# Substitutions in a minibinder against an EthD family reductase

Target, an EthD family reductase: MSYIYVVQMNIPAQHEAEFNRVYDTEHVPMLSKVPGVNKVTRYRLEKTNDPKMQTYLAIYEVDSPDIVDSPAWKEAGERGDWAPKIRPHTTERHHSYFKKIP

Starting minibinder, 83 residues: SEHEAEIAKLKSDIPTMEEVIPFLRARIAVAAAKAAKGSGDAAIELSQLLDDLAVTKFHHKMSKERLVLVKKMLAAGLPPTNN

All structures here are modeled, and every effect on binding is a prediction drawn from them rather than a measurement.

## Step 1: V20I

With V20I, in binder helix 1, predicted binding is much stronger, and the variant becomes the current lead. Valine rests against target Pro88 and His89, whereas isoleucine lies against Lys85 and Pro88. On helix 2, binder Val55 gains contact with target Glu78, and binder Thr56 with target Pro84. The extra carbon may help both helices settle onto the target.

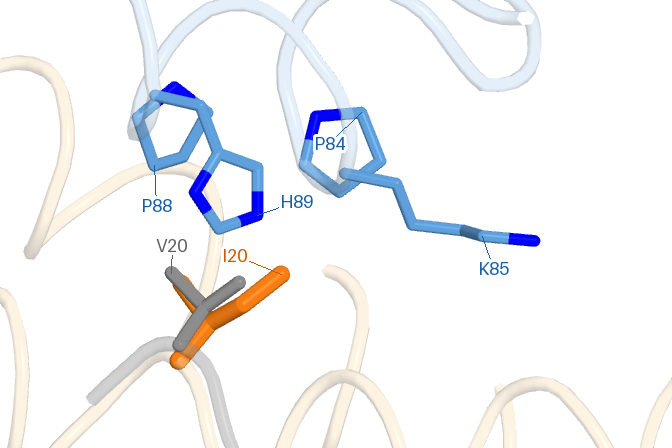
V20I is shown with the old side chain in gray, the new one in orange, and target Pro84, Lys85, Pro88 and His89 in blue. Only one of the repeated predictions is pictured each time, with dashes for its possible hydrogen bonds; the description keeps to bonds found in a majority of the models.

## Step 2: Q48T

Q48T, in helix 2, is computed to be strongly unfavorable and is not kept. Glutamine lies along target Arg93 and hydrogen-bonds to its backbone. Threonine, probably too short for either role, only grazes it. Binder Val55 and Thr56 also lose their packing against target Glu78 and Pro84, respectively.

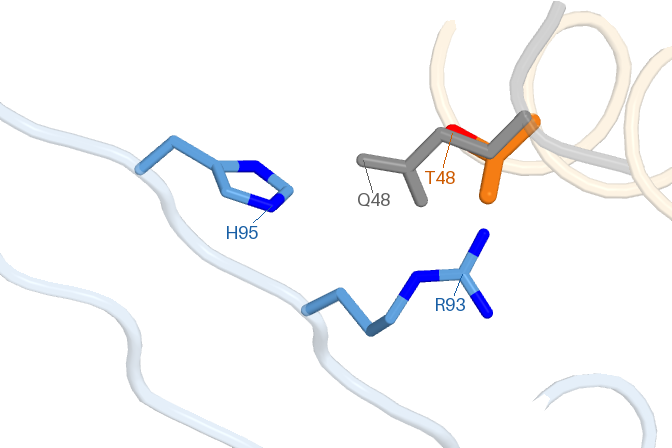
Binder substitution Q48T appears beside target Arg93 and His95.

## Step 3: T56V

T56V, in helix 2, is predicted to be helpful and joins V20I in the current lead. Threonine both touches target Pro84 and hydrogen-bonds to its backbone. Valine, similar in shape but with a methyl in place of the hydroxyl, keeps only the packing, and binder Met17 regains contact with the same proline. Nonpolar contact here appears to be worth more than the hydrogen bond.

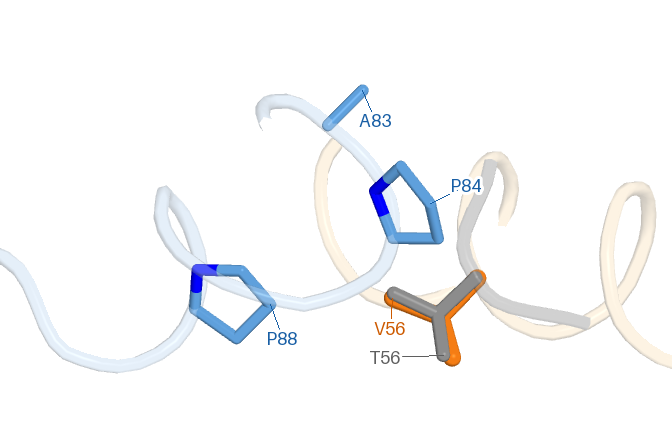
T56V is drawn with target Ala83, Pro84 and Pro88.

## Step 4: L24R

The helix 1 variant L24R is predicted to bind far worse, so leucine stays. Binder Leu24 sits against target Pro88, but with arginine the complex cannot be modeled reliably. A long, charged side chain is plausibly a poor partner for the nonpolar proline ring.

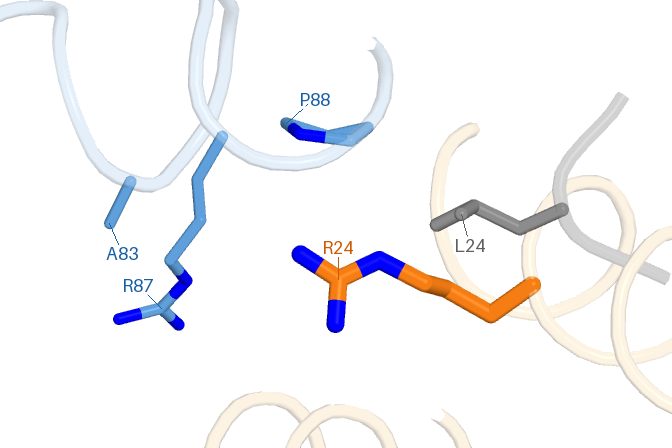
Target Ala83, Arg87 and Pro88 are shown around binder substitution L24R.

## Step 5: R27M

Predicted binding is sharply reduced by R27M, in helix 1, and the current lead stands. Binder Arg27 hydrogen-bonds to the target backbone at Pro88 and Thr90. The methionine side chain cannot donate such bonds, which may be why the variant has no dependable placement on the target.

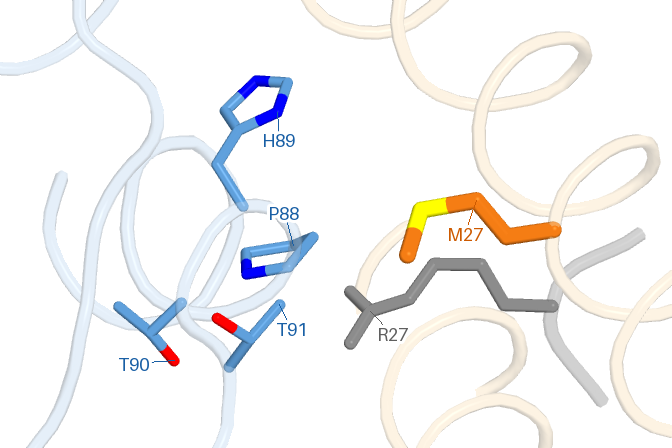
R27M is shown near target Pro88, His89, Thr90 and Thr91.

## Step 6: D13R

D13R, a charge reversal in helix 1, is predicted to be very harmful and is dropped. Aspartate forms a salt bridge with target Lys85 while lying near the like charge of target Asp81. Arginine swaps these relationships, pairing with Asp81 and pressing against Lys85. Binder Lys9 loses both its salt bridge to Asp81 and its proximity to Lys85, so arginine may simply displace an existing partner while bringing positive charge against the target lysine.

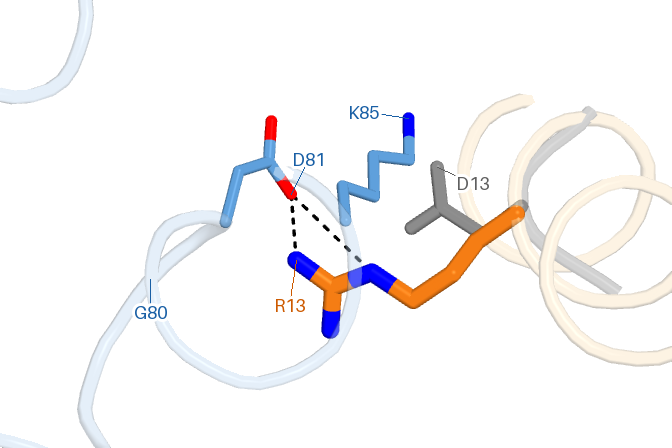
D13R appears with target Gly80, Asp81 and Lys85.

## Step 7: F23L

F23L, in helix 1, leaves predicted binding essentially unchanged and is not carried forward. Phenylalanine leans on target His89, which leucine hardly reaches. Binder Val56 gains contact with target Pro88, while target Glu78 loses its packing with binder Val55 and its backbone hydrogen bond with binder His59. The aromatic contact seems dispensable, although these shifts may offset one another.

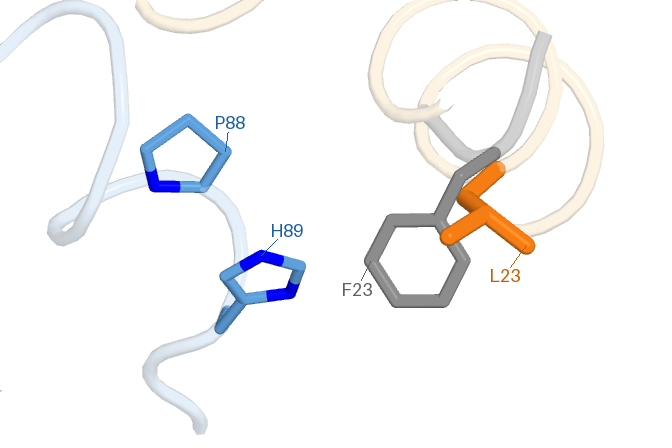
F23L is drawn next to target Pro88 and His89.

## Step 8: D52E

Predicted binding is much weaker with D52E, in helix 2, so aspartate is retained. Binder Asp52 forms salt bridges with target Arg87 and Arg93. Glutamate keeps the bridge to Arg93 but merely rests against Arg87. Binder Gln48 also loses its hold on Arg93, and binder His59 its bond to the target Glu78 backbone. Since the charge is the same, the added length is the likely cause.

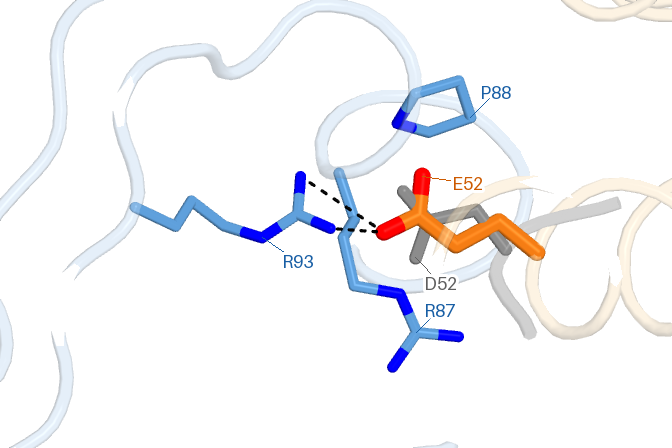
D52E is shown among target Arg87, Pro88 and Arg93.

## Step 9: P22V

P22V, in helix 1, is predicted to be harmless but brings no clear gain, and the current lead is unchanged. Neither residue makes a lasting contact with the target. Removing a proline can regularize a helix, but no benefit to predicted binding follows here.

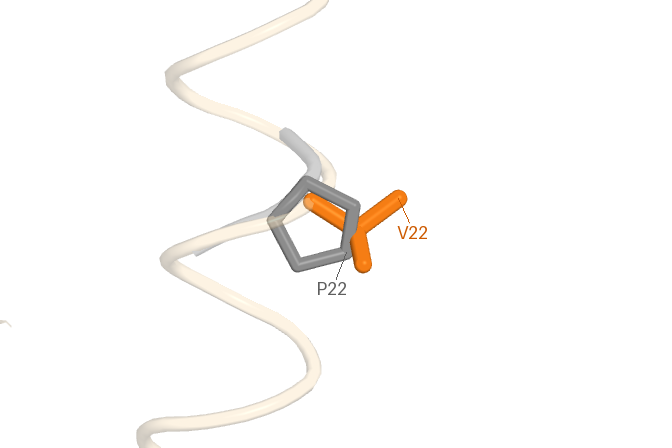
P22V is shown with no target residue close enough to draw.

## Step 10: Q48A

Q48A is computed to be unfavorable and is set aside. Alanine scarcely meets target Arg93, giving up the packing and backbone hydrogen bond of glutamine. Both replacements at this helix 2 position thus suggest a need for reach. The penalty is smaller than with threonine, perhaps because alanine suits a helix better and leaves the other contacts intact.

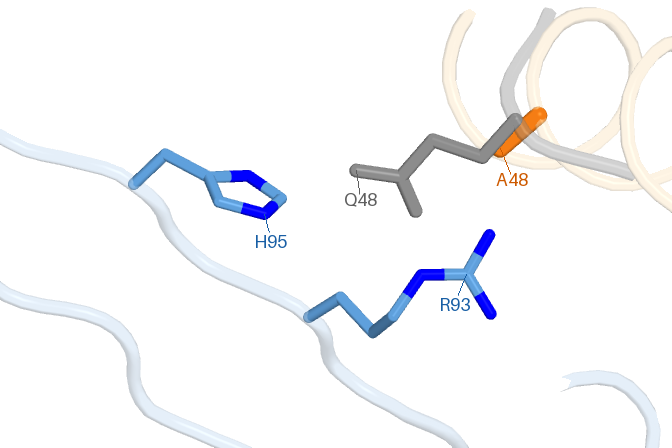
Q48A appears alongside target Arg93 and His95.

## Step 11: I20W

The I20W variant is predicted to bind much worse, and isoleucine remains. Binder Ile20 fits against target Lys85 and Pro88, whereas tryptophan yields no trustworthy bound arrangement. The site apparently rewards the small increase from valine to isoleucine but cannot house an indole ring.

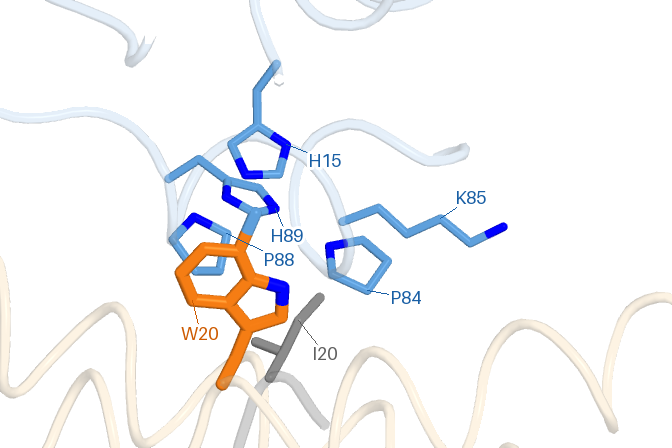
I20W is drawn with target His15, Pro84, Lys85, Pro88 and His89.

## Step 12: A26K

Predicted binding is about the same with A26K, in helix 1, which is not adopted. Although the position adjoins binder Arg27, neither alanine nor lysine engages the target consistently, which probably explains why the added charge is tolerated.

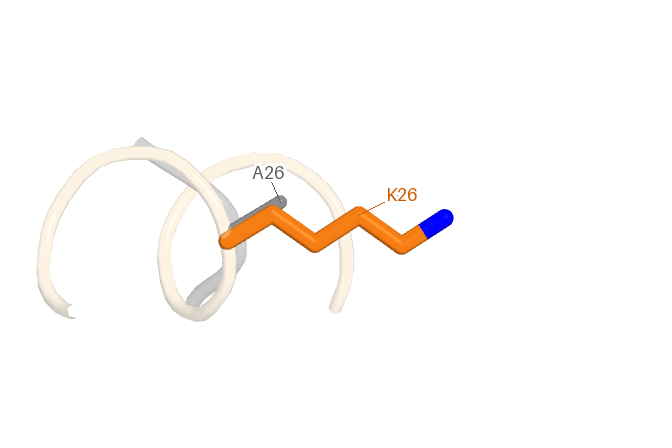
A26K is shown without target residues, as none lies near enough.

## Step 13: L24F

L24F is predicted to be highly harmful and is discarded. Leucine contacts target Pro88, but the phenylalanine variant has no well-defined position on the target. Both side chains are nonpolar, so hydrophobicity alone seems insufficient, and the rigid ring may be too large.

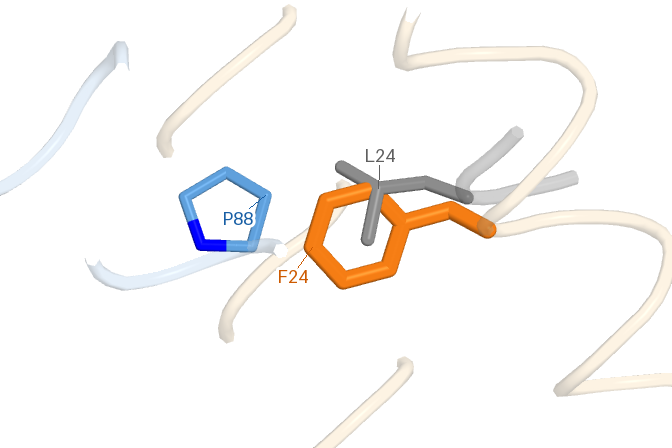
L24F appears next to target Pro88.

## Step 14: L24W

With L24W, predicted binding is greatly reduced, leaving the current lead in place. The binding mode is too uncertain to show what replaces the contact between leucine and target Pro88. Crowding is a reasonable inference, since tryptophan is bulkier still than phenylalanine.

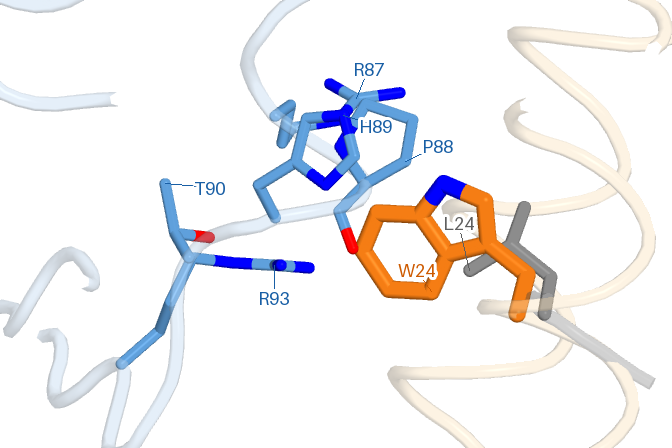
L24W is laid onto the earlier design's pose, with target Arg87, Pro88, His89, Thr90 and Arg93.

## Step 15: V56W

V56W, in helix 2, is computed to be very unfavorable, so valine is kept. Valine sits against target Pro84, while tryptophan only brushes Pro84 and Pro88. Binder Ile20 and His59 gain packing with target His89 and Glu78, respectively, but binder Leu24 loses target Pro88. The large ring seems to shift the interface instead of filling it.

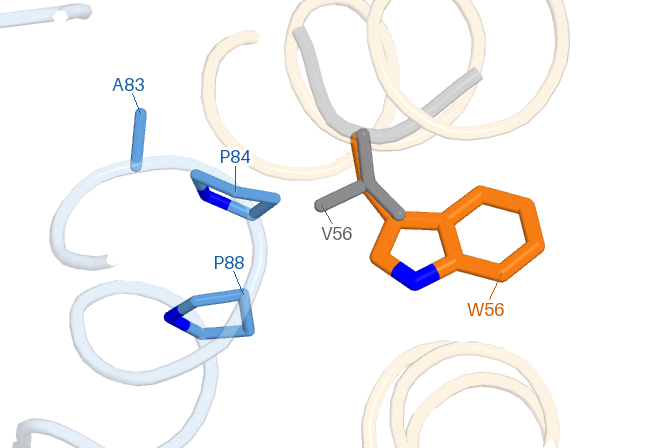
V56W is shown with target Ala83, Pro84 and Pro88.

## Step 16: H3L

H3L, near the start of helix 1, is computed to be neutral and is not retained. Neither histidine nor leucine has a persistent target contact, consistent with a position outside the interface.

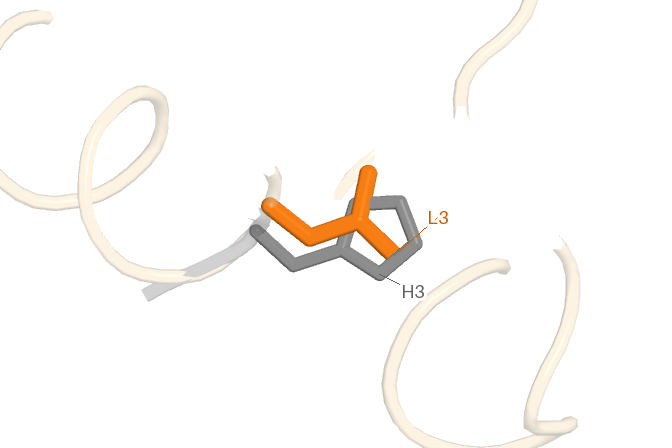
H3L is drawn with no target residue in range.

## Step 17: L24E

Predicted binding is weaker with L24E, and leucine again stays. Glutamate preserves the contact with target Pro88, and binder Asp52 gains packing against target Arg87. The loss is milder than with arginine, phenylalanine or tryptophan, suggesting that glutamate fits the space but that its charge suits the proline surface poorly.

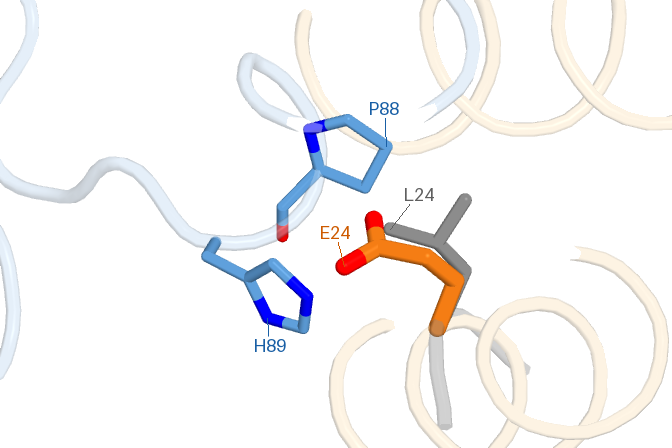
L24E appears beside target Pro88 and His89.

## Step 18: L24Y

The L24Y variant is predicted to bind far worse than the current lead and is rejected. Leucine rests on target Pro88, whereas tyrosine gives no reliable model of the complex. This agrees with the other aromatic substitutions and supports a size limit at binder position 24.

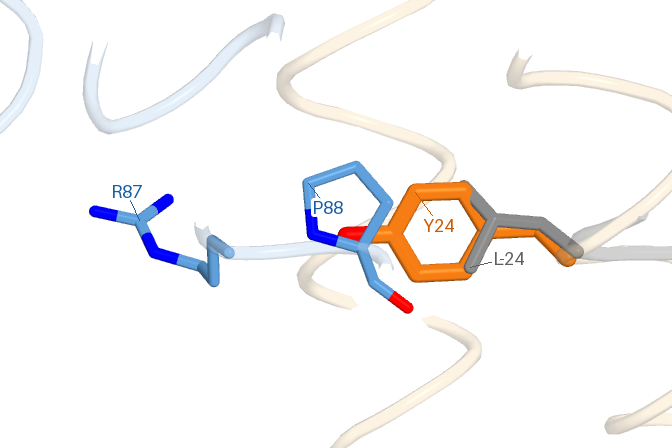
L24Y is shown near target Arg87 and Pro88.

## Step 19: V55S

Predicted binding is improved by V55S, in helix 2, which enters the current lead. Valine makes packing contacts with target Glu78 and Ala83, while serine hydrogen-bonds to target Glu78 and Arg87. Binder His59 adds a hydrogen bond to the Glu78 side chain, and binder Asp52 now also lies against Arg87. A small hydroxyl-bearing residue probably suits these charged neighbors better than a branched hydrocarbon does.

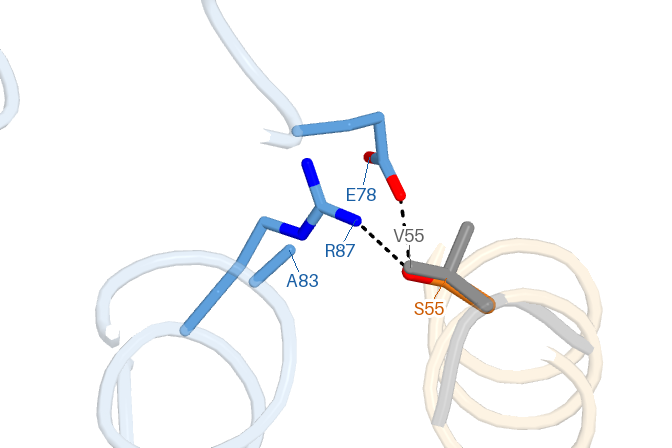
V55S is drawn with target Glu78, Ala83 and Arg87.

## V20I, T56V and V55S together

The best design overall carries these three substitutions. Its interface is modeled with confidence, and its predicted binding is much stronger than that of the starting design.

Final sequence: SEHEAEIAKLKSDIPTMEEIIPFLRARIAVAAAKAAKGSGDAAIELSQLLDDLASVKFHHKMSKERLVLVKKMLAAGLPPTNN

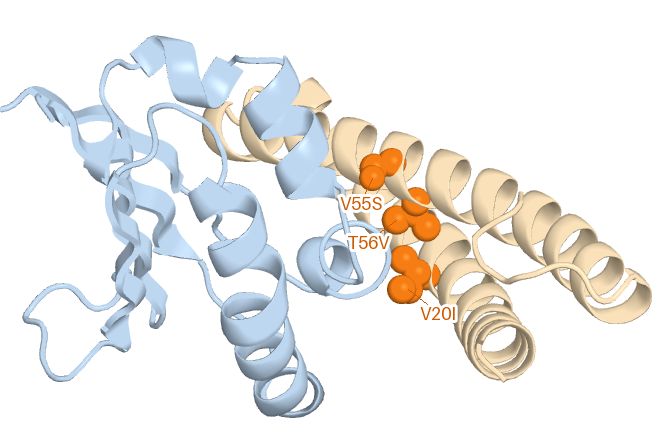
The whole final complex is shown with the target in pale blue, the binder in pale orange, and the side chains changed by V20I, V55S and T56V as orange spheres.

The predictions favor a binder that covers target Pro84 and Pro88 with medium-sized nonpolar side chains: Met17 and Val56 on the former, Ile20 and Leu24 on the latter. Around this patch, they favor polar groups of the proper length. Binder Arg27 and Gln48 reach the target backbone, Asp52 bridges target Arg87 and Arg93, and Ser55 bonds to target Glu78 and Arg87, with binder His59 also engaging Glu78. Binder Lys9 and Asp13 complement the charges of target Asp81 and Lys85.

The changes predicted to be worth avoiding are tryptophan at binder position 20 or 56, aromatic or charged residues at 24, methionine at 27, shorter side chains at 48, a longer acid at 52, and arginine at 13. The substitutions tried at positions 3, 22 and 26, which lack steady target contacts, and leucine at 23 make little predicted difference.